Swaps in a minibinder against VacJ

The target is the bacterial protein VacJ.

Target sequence: MLNRSALILRYKEPAVRWINKADPNPDGPAITLDDVNEERTVYLIDEEVADTPEQLRKWVKANFRPLFESELGGWYVDPDLWPRKLTLKLFDEWFTVECHTMIFDTVGGPIEDDEI

Starting binder: EKNSVEFQYKVKPNGSLIIKMKVFKEGKEIGTATLKLRNPVPDEELEELKEKIRKIVLSFLEKPVINAYYLKQAFKKLLKKYGFIRFEFKRANQ

Here is the predicted structure of the unmutated complex.
């Protein structure tokens, strides 16, 4: 079992509305909640962060902005299209935080990034 | 001040291909696009494939809004026969 926890952001309807509203000339059908939540980024965090709900919430309050920017940049690279102010309130309206503490590596050996 | 793409690539020992692209809009680097494909690309197809990828990126740069989801869908369609695994676009000023 890895000494990490996994944090996942599940999108809520307000985030999906922003995704569709920010692109006035889409190259395909409107993006749905199911489309977005089909595959989510897994953020590995220190295992102790998830020891209690209070520690997790404290970590989110301190660290939500980089996660928010990571998600926004995955949709629109131009930050002028992002919400003007990235607040914790907006983050909570757009995402449900999902956290998992039991992570097993069934492969073994070193974990590496694909690098060029 | 032209839009451009600079390519780098690596064939992994298992035959998968990683393509990394520096993307320039009007002479300024705006980010890095990374593609991963499960299957090798035959040498005779590689240059043509790179040009098709370049055309997709450049066509998206001509739009007033660059939607990374639709860019990913375009790559999934183009690269289906090579085993598209993932696409990531990472902003230059983070």

All structures and outcomes here come from comparing computed models of the complex, and none is measured.

1. With Y9H in place, VacJ is predicted to be engaged better than by the starting binder. In the binder's first strand, tyrosine and histidine both only graze target I116, so the contacts do not explain the gain. This variant becomes the baseline, the best design so far, on which the next swaps are made.

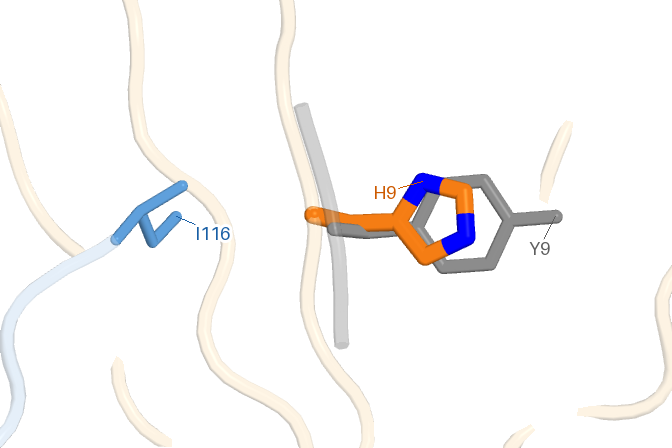
Y9H beside target I116, with the old side chain in gray, the new one in orange and the target in blue. These views use one predicted model apiece and draw its polar contacts as dashes; the discussion ignores those that don't recur across predictions.

2. The pair K63R and Y70T is predicted to underperform the baseline. Binder loop residue K63 forms a salt bridge with target D27, which arginine hardly reaches. Y70, in the binder's second helix, lies against target P26, D27, G28 and I31 and hydrogen-bonds to the P29 backbone, while threonine holds no lasting contact. It is probably too short to reach this target loop, though either swap may contribute. Neither is kept.

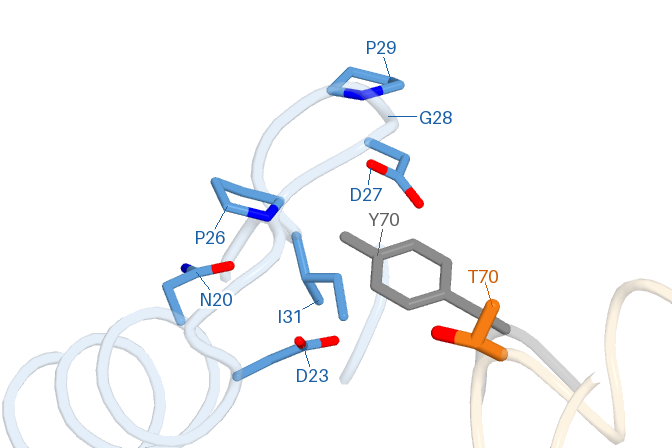
Y70T with target D23, P26 to P29 and I31.

3. In the model, I18H with V65H appears to leave the binder far worse at binding. In the binder's second strand, position 18 keeps target I116 but loses D114. Binder loop residue V65 nestles against target D23, Y76 and L81, whereas histidine retains L81 and hydrogen-bonds to target D78. Nonpolar packing may matter more here than the added bond, but the swaps are not separated. The baseline stays.

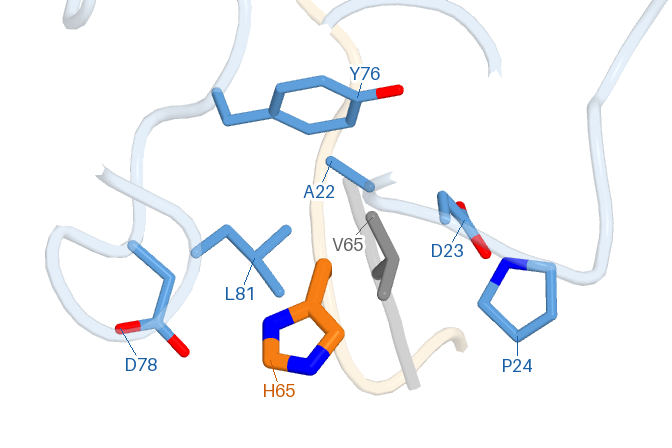
V65H among target D23, Y76, D78 and L81.

4. With K63H and F89P, predicted binding is about as good as the baseline's. Binder position 63 gives up its salt bridge to target D27, and position 89, in the fourth strand, moves from target V77 to G74. Binder K90 gains a salt bridge to target E115, so the old contacts may be either dispensable or compensated. The swaps are not carried forward.

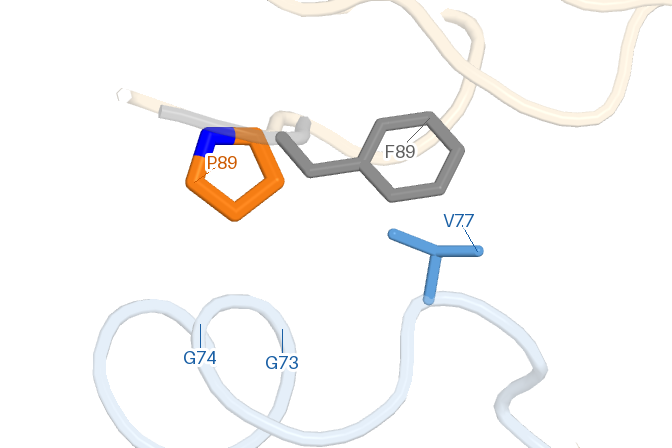
F89P near target G73, G74 and V77.

5. Y69T is predicted to fall far below the baseline. Y69, in the binder's second helix, rests against target I31 and W75, and with threonine the model cannot place the binder with confidence. Since this swap stands alone, it suggests that the large ring spanning these hydrophobic residues is an anchor. Tyrosine stays.

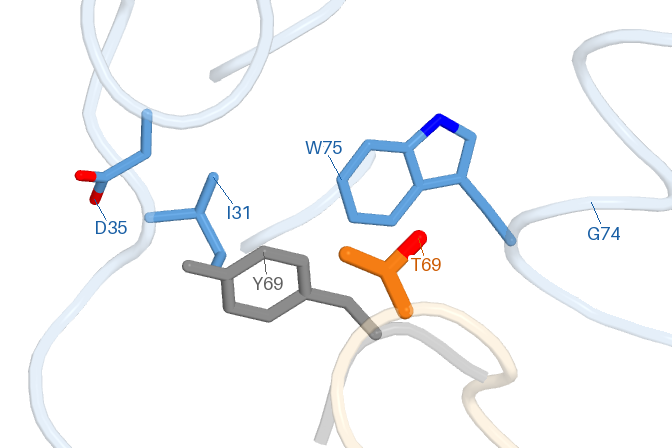
Y69T with target I31, D35 and W75.

6. Q8K with A68L appears to improve binding in the model. Binder position 8, in the first strand, touches target I116 before and after. In the second helix, binder L68 keeps alanine's packing and backbone hydrogen bond with target W75 and also reaches G74 and V77, while binder R91 gains a hydrogen bond to the V77 backbone. Fuller cover of this nonpolar patch is a plausible cause, although A68L is not tested alone. Both swaps join the baseline.

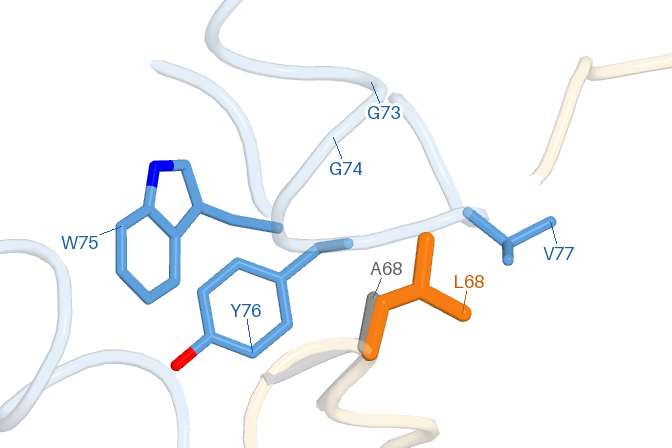
A68L beside target G74, W75 and V77.

7. With L68N and F89W in place, VacJ is predicted to be held less well than by the baseline. Binder N68 adds hydrogen bonds to the backbone of target G73 and G74 but lets go of V77. Binder W89 meets V77 as phenylalanine does, while binder I30 loses its packing there and R91 its hydrogen bond. The new polar contacts seem not to repay the looser hold on target V77. Both swaps are dropped.

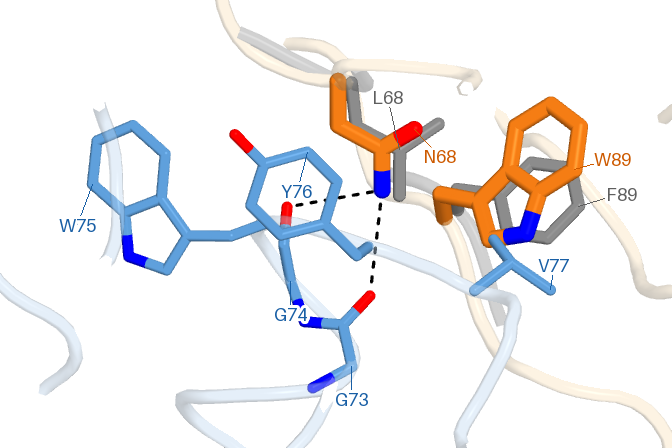
L68N and F89W along target G73 to V77.

8. The pair V65N and N67T is predicted to underperform the baseline by a wide margin. In the binder loop, N65 keeps target L81 but loses D23 and Y76. Binder N67 hydrogen-bonds to both D23 and Y76, whereas threonine keeps only the bond to D23. Both swaps thin the contacts with the same target residues, which may explain the size of the drop. The baseline is unchanged.

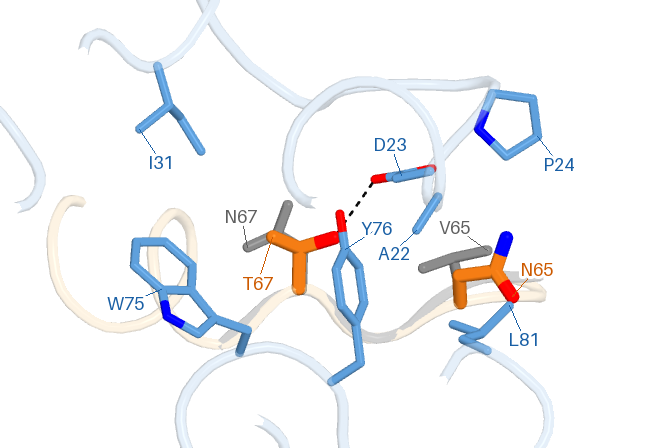
V65N and N67T with target D23, Y76 and L81.

9. In the model, K20L leaves the binder about as able to bind as before. Lysine and leucine at this second-strand position both lean on target I116, which suggests that the contact needs a hydrocarbon surface more than a charge. The baseline keeps K20.

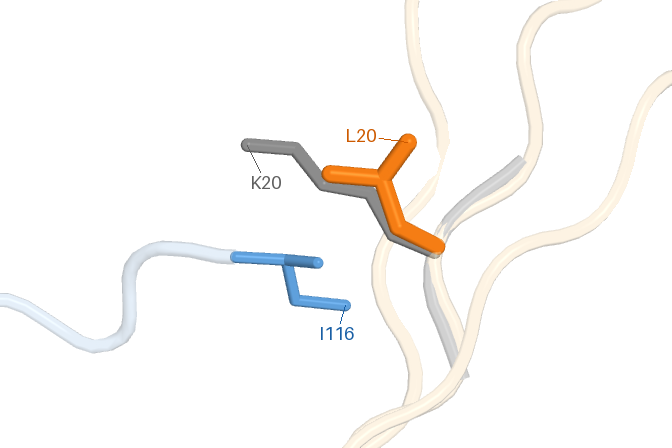
K20L next to target I116.

10. With N67S and Y70V, predicted binding is weaker than the baseline's. Binder S67 still touches target Y76 but no longer hydrogen-bonds to it or to D23. Binder V70 makes no stable contact, leaving the target stretch from P26 to I31. Both new side chains are shorter, so lost reach is a likely reason. Neither is kept.

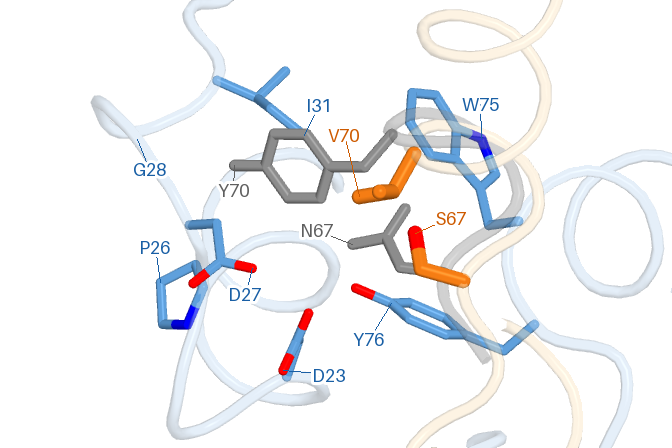
N67S and Y70V with target D23, P26, I31 and Y76.

11. K10I with Y69R is predicted to trail the baseline. Binder position 10, in the first strand, contacts target I116 either way. Binder R69 stays on target W75 but loses I31 and brings its positive charge near target R40, and binder N67 disengages from target D23. Repulsion and poorer hydrophobic packing may both count. The variant is set aside.

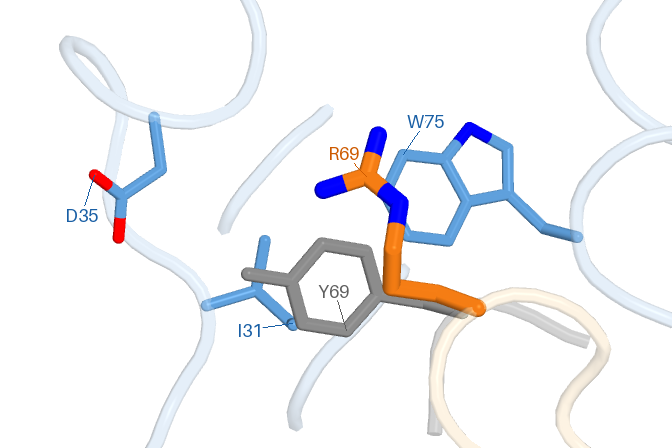
Y69R near target I31, D35 and W75.

12. K10P with K63I appears to weaken binding in the model. Binder P10 comes away from target I116, and binder I63 cannot form the salt bridge to target D27. Binder K12 also loses its salt bridge to target D114, and binder K20 its contact with I116. Proline lacks a backbone NH and may disturb the strand that holds the target's tail. The baseline stays.

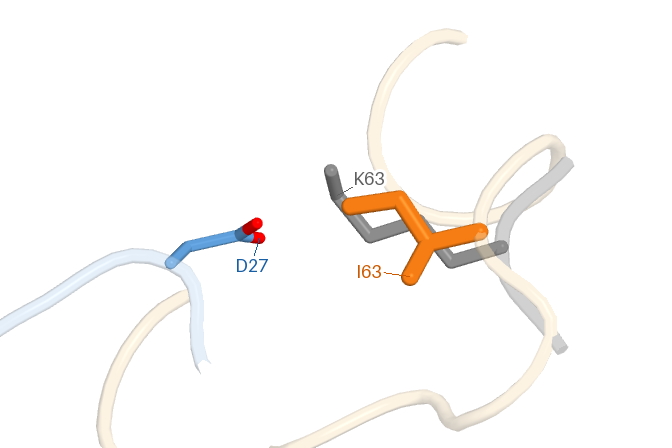
K63I beside target D27.

13. With N67K and R91S in place, VacJ is predicted to be engaged worse than by the baseline. Binder K67 lies against target D23 and Y76 without asparagine's hydrogen bonds. R91, in the binder's fourth strand, bonds to the backbone of target V77 and stretches across V77, P79 and W82, none of which serine holds. Either loss could account for the result, and both swaps are discarded.

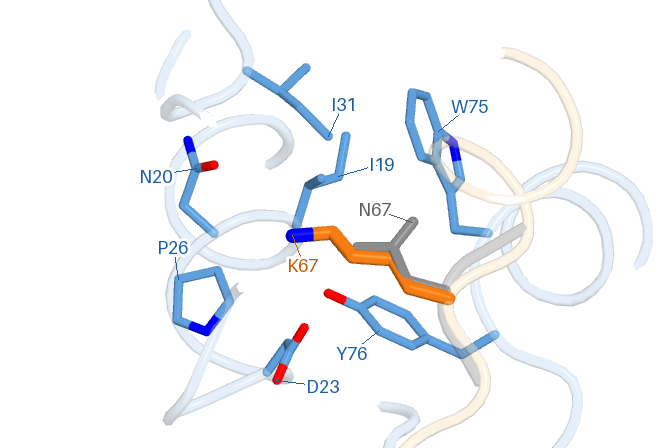
N67K with target D23, W75 and Y76.

14. The pair V11A and Y70R is predicted to outperform the baseline. Binder position 11, in the first strand, has no lasting target contact in either form. Binder R70 keeps tyrosine's contacts with target P26, G28 and I31 and its hydrogen bond to the P29 backbone, and trades packing on D27 for a salt bridge to target D23. A long, positive side chain seems to suit this acidic loop, though an indirect effect of V11A is possible. Both swaps enter the baseline.

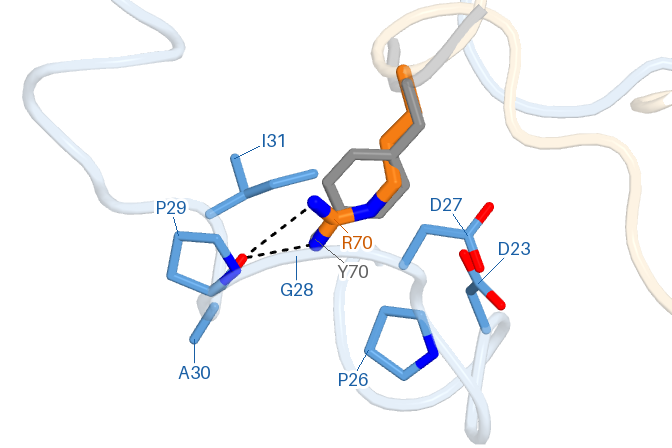
Y70R with target D23 and the loop from P26 to I31.

15. In the model, K8R with R91Y appears to leave the binder worse at binding. Binder R8 sits closer against target I116 and hydrogen-bonds to its backbone. Binder Y91 still touches target V77 but loses the backbone bond, along with target P79 and W82. These losses seem to outweigh the added contact at the tail. Neither swap is kept.

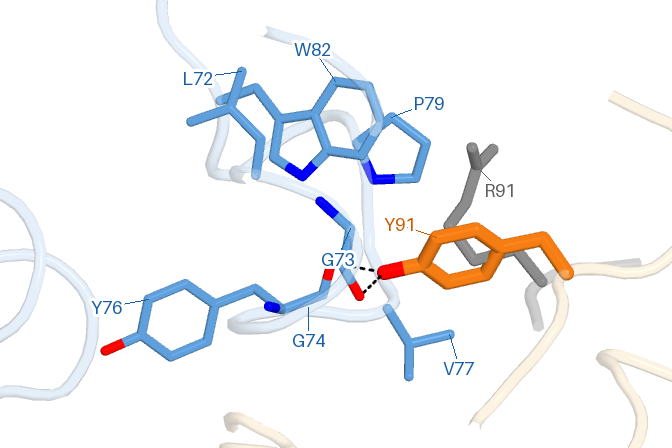
R91Y near target V77, P79 and W82.

16. With L68F and R91K, predicted binding is poorer than the baseline's. Binder F68 contacts the same target residues as leucine. Binder K91 keeps the charge and touches target V77, but loses the backbone bond, P79 and W82. Binder I30, V65 and N67 also shed contacts. Charge alone seems insufficient at position 91, though the bulkier ring at 68 may also shift the fit. The baseline stands.

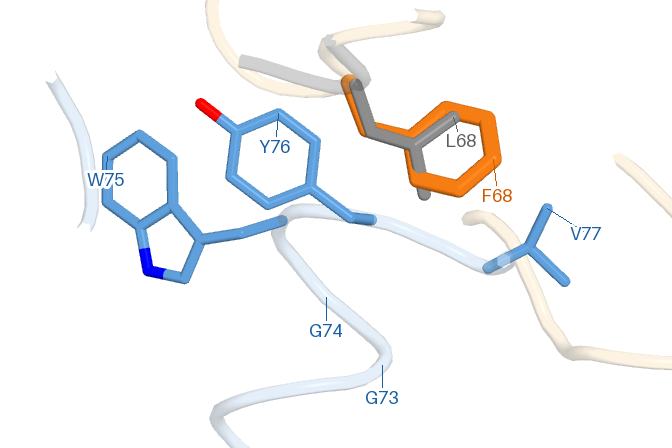
L68F beside target G74, W75 and V77.

17. N67K with R70I is predicted to fall far short of the baseline. Binder K67 touches target Y76 but loses the hydrogen bonds to it and to D23. Binder I70 has no stable contact, giving up both the D23 salt bridge and the neighboring target loop. Stripping these polar partners from target D23 together may explain the large drop. Both swaps are dropped.

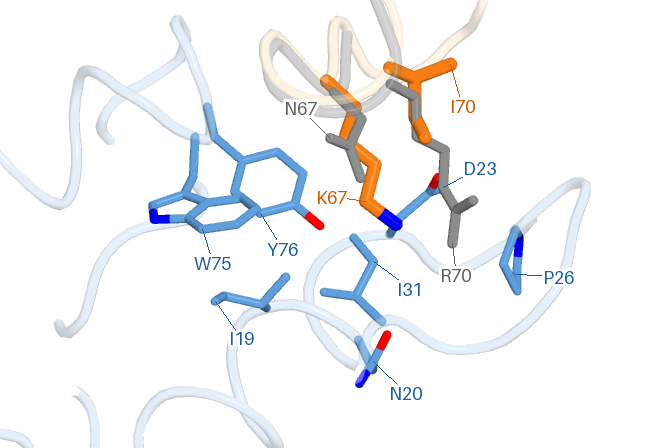
N67K and R70I with target D23, P26, I31 and Y76.

The best design is variant 14, which carries Q8K, Y9H, V11A, A68L and Y70R. It is predicted to bind far better than the start, and its interface is modelled with confidence.

Final binder: EKNSVEFKHKAKPNGSLIIKMKVFKEGKEIGTATLKLRNPVPDEELEELKEKIRKIVLSFLEKPVINLYRLKQAFKKLLKKYGFIRFEFKRANQ

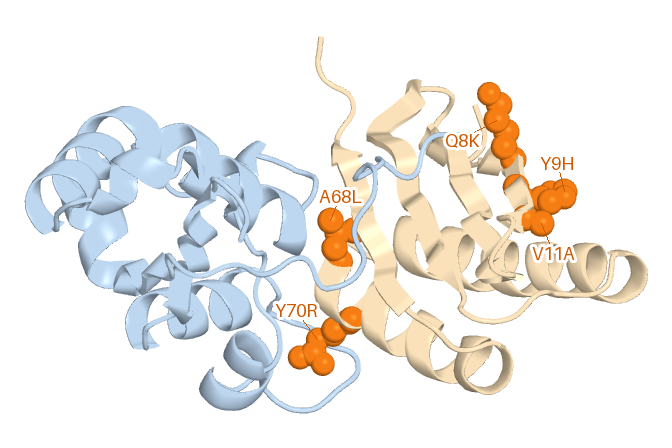
The whole final complex, with VacJ in pale blue, the binder in pale orange and the side chains that differ from the start as orange spheres.

The predictions favor an interface centered on binder positions 65 to 70, although most of the evidence comes from paired swaps. They prefer a compact nonpolar valine at 65 against target D23, Y76 and L81, and an asparagine at 67 that hydrogen-bonds to both D23 and Y76. Leucine suits 68, covering target G74, W75 and V77. Position 69 calls for an aromatic ring across target I31 and W75, and 70 for a long side chain that reaches the target's P26 to I31 loop, preferably arginine paired with D23.

Around this core, the predictions favor arginine at binder position 91, against target V77, P79 and W82. The target's tail is held by salt bridges from binder K12, K36 and R86 to D114, and by binder K10, I18 and K20 against I116. Binder positions 20, 63 and 89 tolerate some change. The models argue against short side chains at 69 or 70, positive charge at 69, polar residues at 65 or 68, proline at 10, and replacements for binder N67 or R91 that give up their hydrogen bonds.